# Side-chain edits in a minibinder against Enhancer of rudimentary homolog

Target, Enhancer of rudimentary homolog from *Cafeteria roenbergensis*: MAAAAPADFSPALEKRVSRGSHTIVLVQLLPEITSRTYHDFERLDEALDGVIKMYEHRLAELNPGVTQFSYELADLFKYLVSLADIAFLVFDPHTLKYDSYPVSWVQHQIYTRMRGSAAAE

Starting binder, 81 residues: MRRITLIAALAALAAAANARFSPSGDETVEYEVPLDGNRYVKLEIDPRGDLHIELYDDDRRIGAWDVTYDDNGRARITETQ

Modelled complex:
Amino acid sequence: MAAAAPADFSPALEKRVSRGSHTIVLVQLLPEITSRTYHDFERLDEALDGVIKMYEHRLAELNPGVTQFSYELADLFKYLVSLADIAFLVFDPHTLKYDSYPVSWVQHQIYTRMRGSAAAE
Amino acid sequence: MRRITLIAALAALAAAANARFSPSGDETVEYEVPLDGNRYVKLEIDPRGDLHIELYDDDRRIGAWDVTYDDNGRARITETQ
């Protein structure tokens, strides 16, 4: 009867959504809840790009004067887990509802996209 | 197996590139964002950082959600109809 709490288990990680779905990204950099910001994107792919650019902006801040640098995907994922909060709210056009996705799902989406791009080369 | 490496070439970019809306610290802020077809959402962001979402189809509200705060400080979305 009682359902298990579905935190960050496998089914959430494998849920696929339309890349064209409206997406709201919640980012909380500081422990205070009033520091939350929301950033909407027309499409999921743009939201994923936004997360990547957020990390790259952080890298640029930490390395002033550097115009080009490289990083590993694992470094991005570690940064995302270090945030006080980050979540994706993604519109599902079939159910007409927003669903929330945790950082582990976001990491998986970024990983899958990067593997697809490498394979397409 | 094989590591995935990303190349960044930046002078500076805003952390939330392509973001259309951000909360104001002083006042409740409201935005409308078009979706597909005749659908749009209204986003309401209050000074505390809480988000309210309303989905409309041809000016009829067909869904609503609140972003709430759980005991661990994590955001949760709850449908309010």

The site centred on the target's β-sheet, where I24, L26, Y38, L89, F91 and Y98 offered a largely nonpolar surface to the binder's own sheet. Charged target residues, including R36, D85 and K97, bordered it. The binder's first strand also paired with the target strand containing F69 and Y71.

All structures and binding effects described here were computed, and none was measured. Each candidate carried several binder edits and was compared with the baseline, the best design up to that point.

## Polar contacts around target R36, H39 and D85

The first candidate, D50N with G73N, was predicted to be neutral, and the starting design remained the baseline. In the binder's fourth strand, removing the charge of D50 ended a salt bridge with target R36. In the sixth, N73 added hydrogen bonds to R36 and the target's P31 backbone, which glycine had not made. Loss and gain may have cancelled.

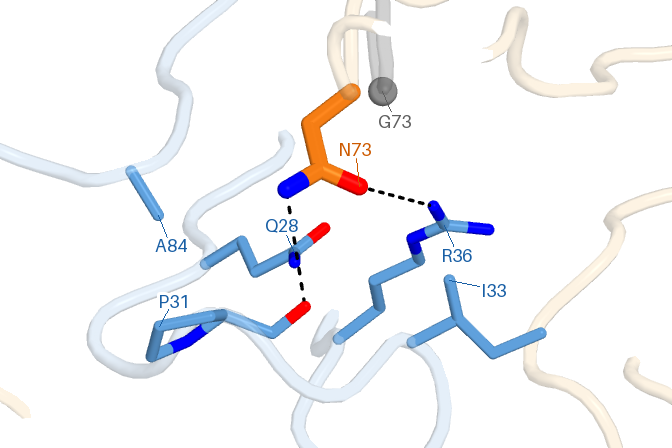
G73N near target Q28, P31 and R36, with the old side chain gray, the new one orange and target residues blue. The close-ups each come from a single predicted structure, whose polar contacts are dashed; a bond that most other predictions lack is treated as absent in the text.

R20N with D36V ranked worse and was dropped. Binder loop residue N20 gained a hydrogen bond and packing with target H39, while binder position 36 had no lasting contact before or after. Elsewhere, the region around the start of the binder's helix made new contacts, but its L51 and I77 lost target I24 and L89. Those losses on the sheet may have outweighed the gains.

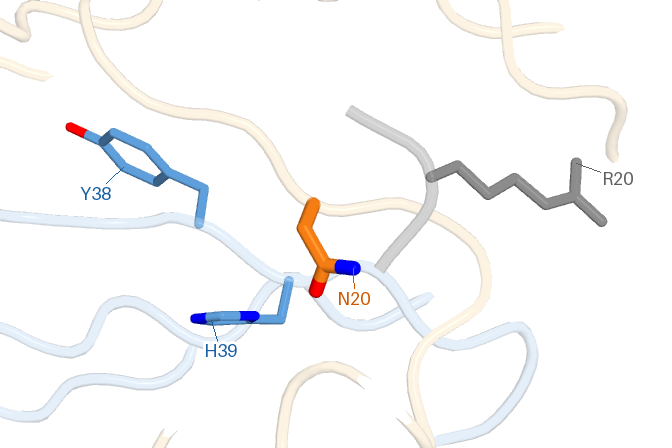
R20N beside target Y38 and H39, with the old binder overlaid on the new pose.

Computed binding was essentially unchanged by M1V with A75S, so neither was kept. The binder's first residue made no persistent contact in either form. In its sixth strand, A75 had packed on target L26 and made a backbone hydrogen bond to D85. Serine hydrogen-bonded to D85 without the packing, and binder L51 lost target I24, apparently an even exchange.

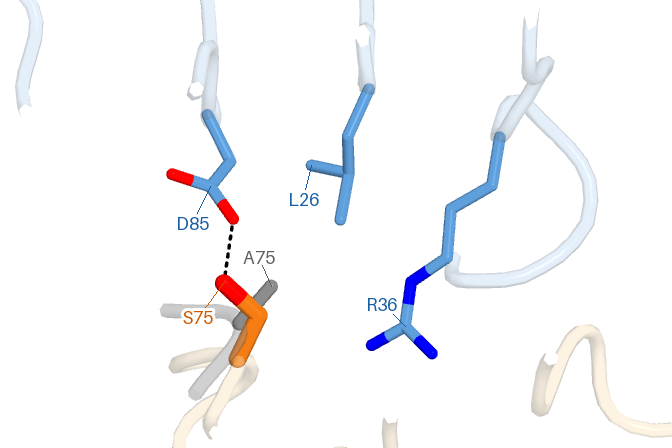
A75S among target L26, R36 and D85.

## The binder's outer strands and helix

A19K with R74L was predicted to be strongly deleterious. Binder loop residue A19 had only grazed target H39 and D40, whereas R74, in the sixth strand, had formed a salt bridge with target D85 and a hydrogen bond to the A84 backbone. Leucine's side chain can do neither. However, the candidate had no reliable pose, so its contacts could not confirm a cause.

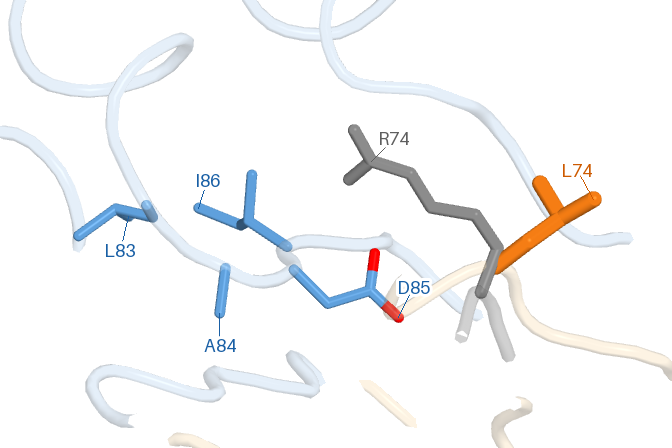
R74L near target A84 and D85, overlaid on the earlier pose.

The pair L6M and E79I ranked far worse and could not be placed with confidence. Binder L6 had paired backbones with target Y71 and packed against Y71 and M114, while E79, in the sixth strand, had formed a salt bridge with target K97. Either the more flexible methionine or the lost charge could have been responsible.

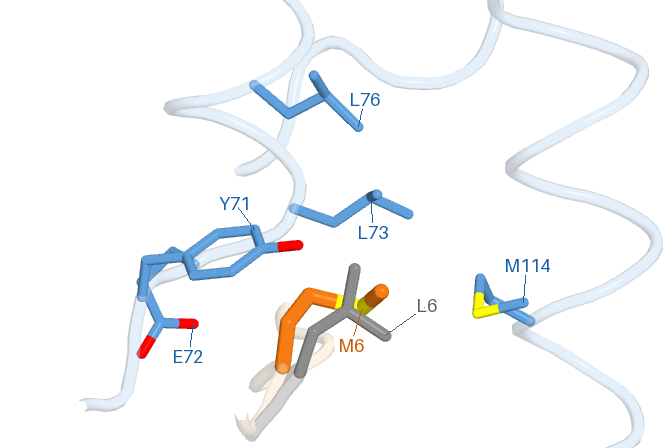
L6M beside target Y71, L73 and M114.

Computed binding fell steeply with A9N and R74K, leaving the pose uncertain. Binder loop residue A9 had merely brushed target T67. Lysine preserved the charge at 74 but lacks arginine's branched hydrogen-bonding group, which may matter for engaging both target D85 and A84. The effect could not be separated from that of A9N.

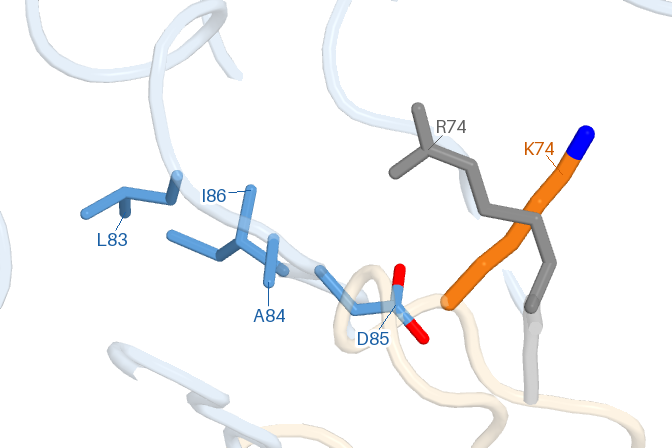
R74K near target A84 and D85, overlaid on the earlier pose.

Together, L10T, A16K, P23T and V41Q were predicted to impair binding severely, and no dependable pose emerged. The helix positions, 10 and 16, had contributed little contact. Binder P23 had rested on target R36 and T37, and V41 on target Y98. Loosening the proline loop or putting an amide on the nonpolar sheet face was a plausible cost.

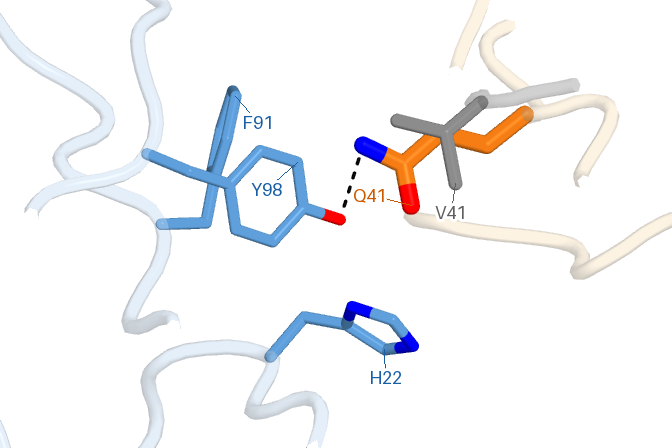
V41Q with target H22, F91 and Y98.

L10I with A17L also ranked far worse, with no trustworthy pose. Both lay in the binder's helix, where L10 had lightly touched target V66 and T67, and A17 target F41. Such marginal contacts did not explain the result, although β-branching or extra bulk might have disturbed the helix.

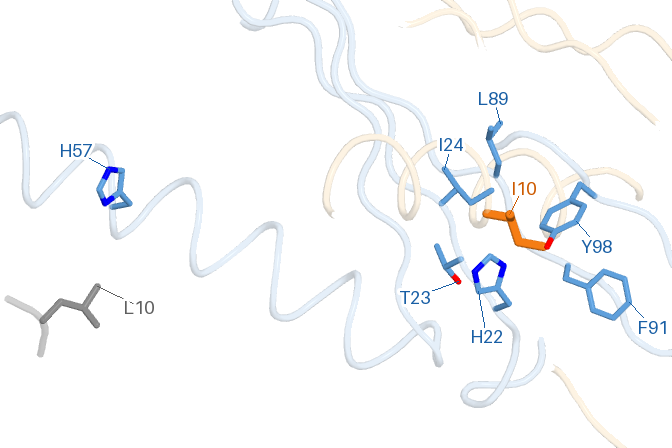
L10I overlaid on the earlier pose, with target residues including I24, H57 and F91.

## The sheet face and the D85 margin

The candidate carrying L51Y and A75D was predicted to bind much worse and lacked a reliable pose. Binder L51, in the fourth strand, had packed on target I24 and Y38, where a rigid tyrosine might not fit. Aspartate at 75 would also bring a negative charge close to target D85.

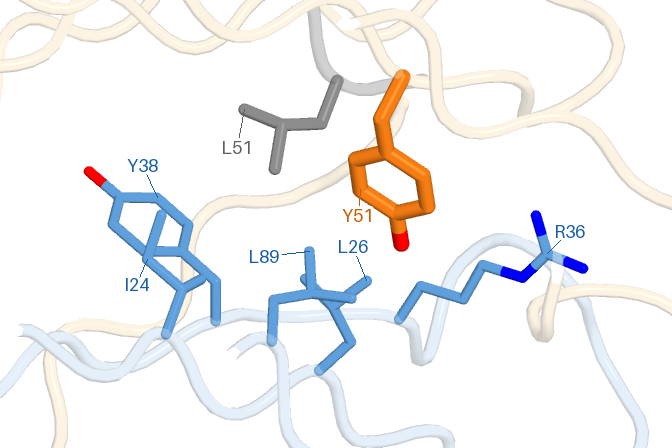
L51Y among target I24, L26 and Y38.

A15G with R74L was predicted to be deleterious. Binder helix position 15 had no stable contact either way, though glycine tends to weaken helices. Here a pose was available: L74 only grazed target D85, without the salt bridge or the A84 hydrogen bond, and binder R39 and I77 lost target L96 and L89. This supported an anchoring role for arginine, although R74L was never tested alone.

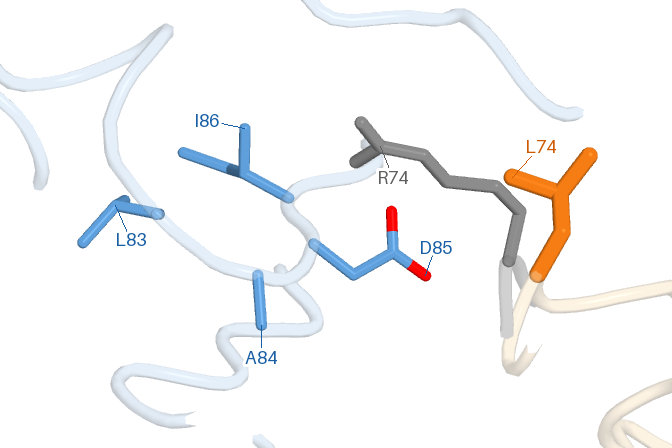
R74L beside target A84 and D85.

Combining L43F, I45V, R74V and I77V sent computed binding sharply down and left no credible pose. Binder L43 had packed on target I24, I45 on Y38, and I77 on L89 and S100. Enlarging one sheet residue while shortening the others may have spoiled the fit, and the charge facing target D85 was removed as well.

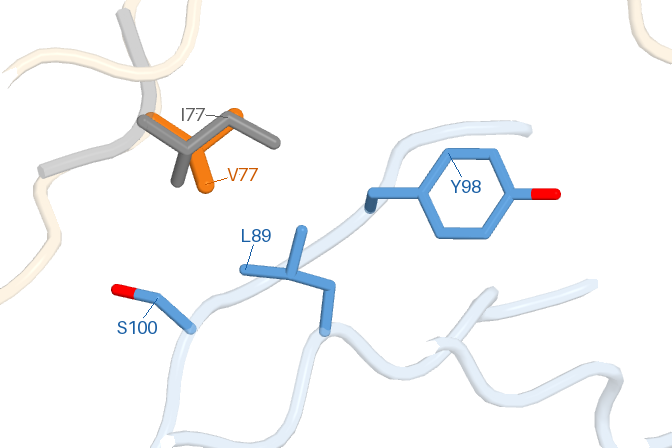
I77V against target L89, Y98 and S100.

L6Y, L35V, R74M and A75K together ranked far below the baseline, with the pose unresolved. They enlarged the binder residue packed on target Y71 and M114, shortened the one on target H22 and F91, and moved the positive charge near D85 along by one position. Neighbouring strand side chains point in opposite directions, so K75 was unlikely to substitute for R74.

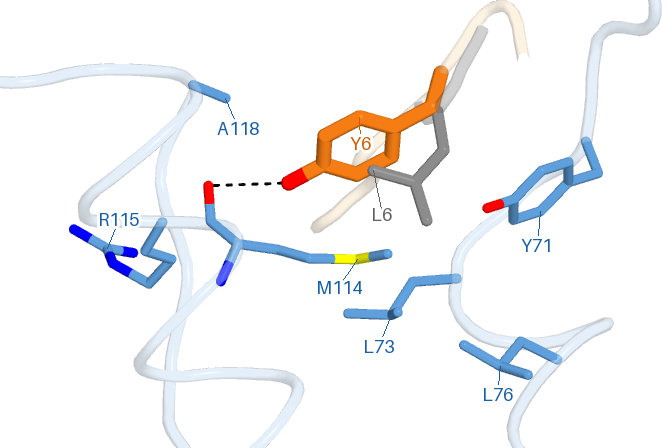
L6Y near target Y71, L73 and M114.

## The loops and the rim of the sheet

A large predicted loss of binding followed A15T, R20E, L35E and R74H. Binder positions 15 and 20 had lacked stable contacts. L35E put a carboxylate where leucine had packed on target H22 and F91, and the shorter, mostly neutral histidine was a poor match for target D85. Without a reliable pose, these remained possibilities.

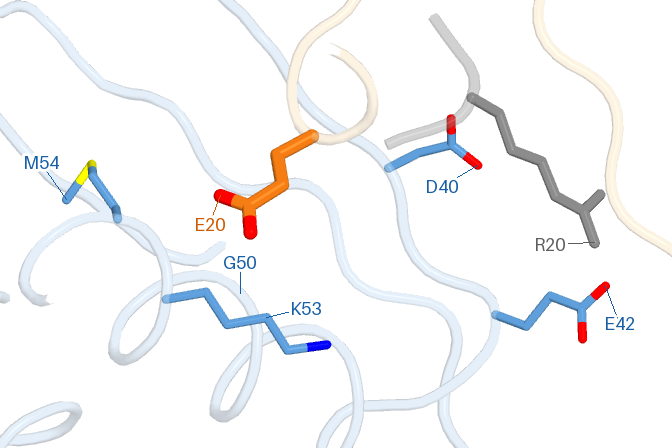
R20E near target D40, E42 and K53, overlaid on the earlier pose.

P23R, V41L, V67P and Y69H were jointly predicted to be highly deleterious, and the binder's placement was uncertain. All altered packing residues: binder P23 had lain on target R36 and T37, V41 on Y98, V67 on Y38, and Y69 on I33. Proline lacks a backbone hydrogen-bond donor and may also have disrupted the binder's fifth strand.

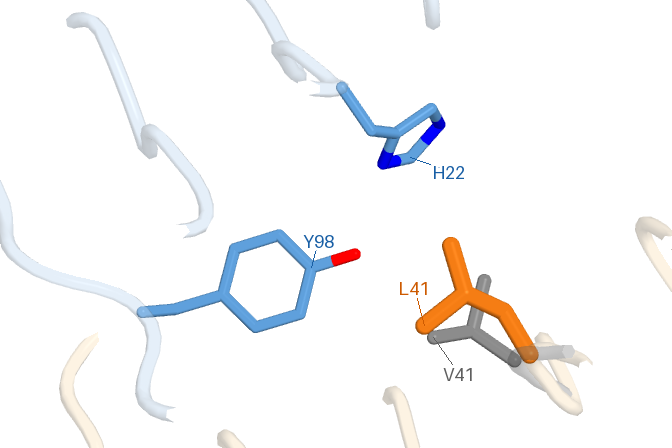
V41L beside target H22 and Y98, overlaid on the earlier pose.

The set L10N, A15S, Y69F and E79M ranked much worse, again without a dependable pose. Phenylalanine retained the ring that binder Y69 had placed on target I33, but methionine could not preserve the salt bridge to target K97. The polar replacements, at positions with little or no target contact, may have destabilized the binder's helix.

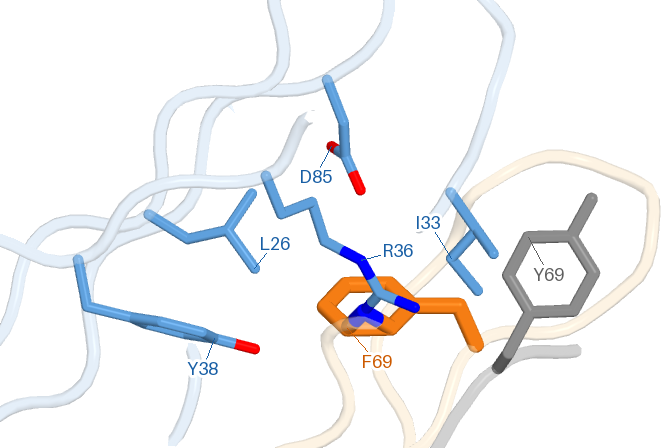
Y69F among target I33, R36 and Y38.

With L6I, A16P, A19T and V41H, computed binding dropped heavily and no convincing pose remained. Binder A16 and A19 had contributed little contact, but proline could break the helix. The other edits reshaped the side chain on target Y71 and M114 and put a polar ring against target Y98. None could be singled out, and the starting design was still the baseline.

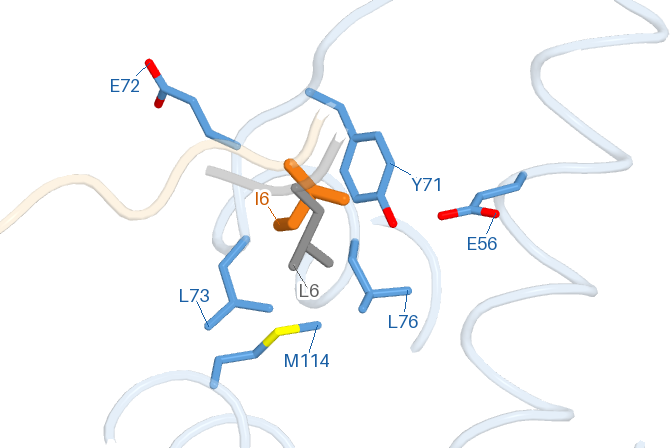
L6I near target Y71, L73 and M114.

## The I24–Y38 patch and its flanks

L51M with G73N was predicted to improve binding and became the baseline. Binder M51 kept the packing on target I24 and Y38, perhaps accommodated by its flexibility, while N73 packed on target Q28 and hydrogen-bonded to R36. Binder R20 and Y31 gained polar contacts with target D40, and L13 reached E56. Meanwhile binder F21 lost D40, G49 lost Y38, and A75 lost L26. Since G73N had been neutral alongside D50N, the gain could reflect methionine, the retained D50, or both.

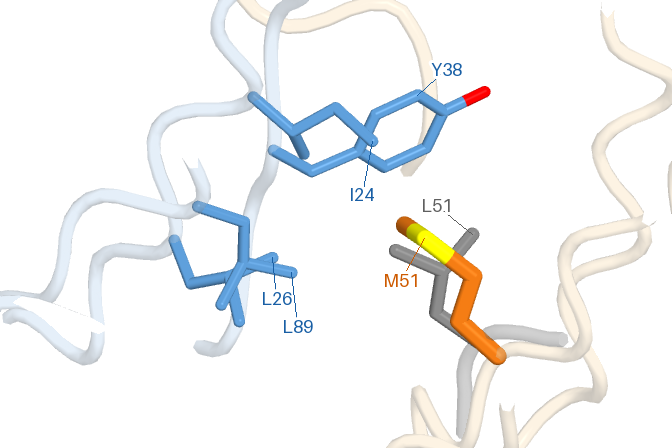
L51M among target I24, L26 and Y38.

On this baseline, M1L, A11L, M51E and A75Q were predicted to impair binding greatly and were discarded, with no reliable pose. Binder M1 had packed on target F77, and helix residue A11 had grazed T67. Glutamate at 51 would press a charge against target I24 and Y38, and glutamine at 75 might crowd the backbone contact with D85.

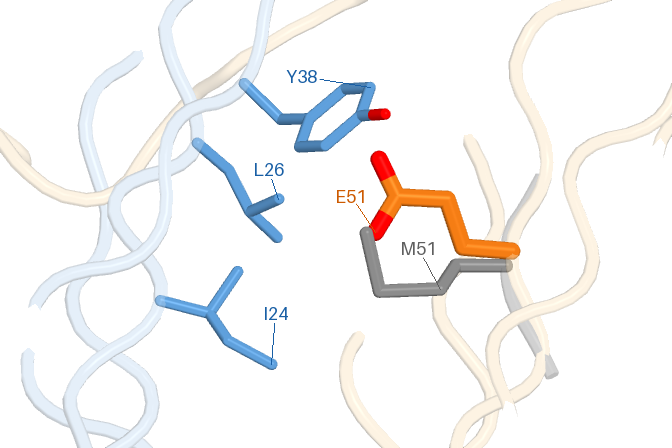
M51E near target I24, L26 and Y38, overlaid on the earlier pose.

A8T, S22L, A75S and I77M together ranked better and were carried forward. Binder loop residue L22 packed on target R36, which serine had only brushed. S75 added a hydrogen bond to target D85 beside the existing backbone one, and M77 extended its packing from target L89 to Y98, D99 and S100.

The binder's first strand also slid by two residues. Position 8 gave up packing on target E56 and paired with T67 instead of F69, while binder L6 now paired with F69, I4 with Y71, and R2 with L73. Binder I4 lost target Y111, but F21 gained T37 and N73 hydrogen-bonded to Q28. No single edit could be credited, and A75S had earlier been neutral alongside M1V.

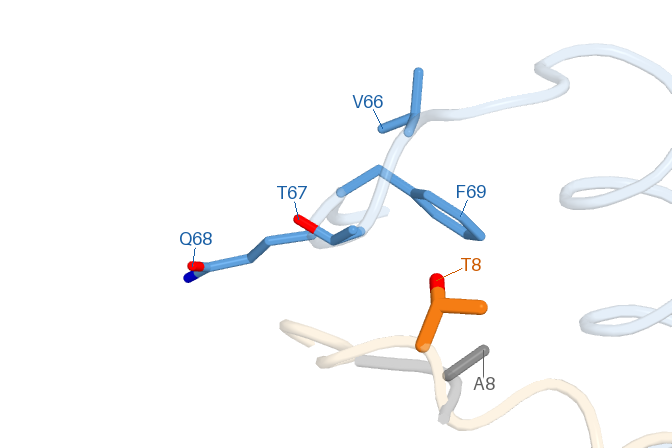
A8T beside target T67, Q68 and F69, with the old binder overlaid on the new pose.

## The assembled interface

The best design carried A8T, S22L, L51M, G73N, A75S and I77M. It ranked far better than the start, and its predicted interface was confident.

Final binder: MRRITLITALAALAAAANARFLPSGDETVEYEVPLDGNRYVKLEIDPRGDMHIELYDDDRRIGAWDVTYDDNNRSRMTETQ

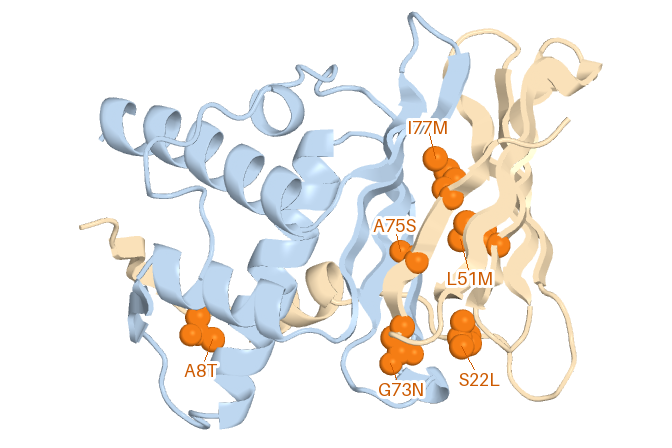
The final complex, with the target pale blue, the binder pale orange and side chains that differ from the start as orange spheres.

The predictions favored a nonpolar sheet face: binder L43, I45, M51 and I53 over the patch formed by target I24 and Y38, L35 and L55 on F91, V41 and W65 on Y98, and M77 reaching from L89 to S100. Flexible methionine suited positions 51 and 77 in the combinations tried. Along the target's F69–Y71 edge, they favored backbone pairing supported by aliphatic binder residues I4 and L6, with some freedom of register.

Around this core, the preferred design used binder R74 for target D85 and A84, a small residue such as serine at 75, asparagine at 73 for target Q28 and R36, leucine at 22 against R36, and glutamate at 79 for K97. Every candidate that replaced binder R74, E79, L6 or V41 ranked worse, although always with other edits present. With the same caveat, the predictions argued against charges on the nonpolar face, tyrosine at 51, larger or charged residues at 75, and proline within the binder's helix or strands.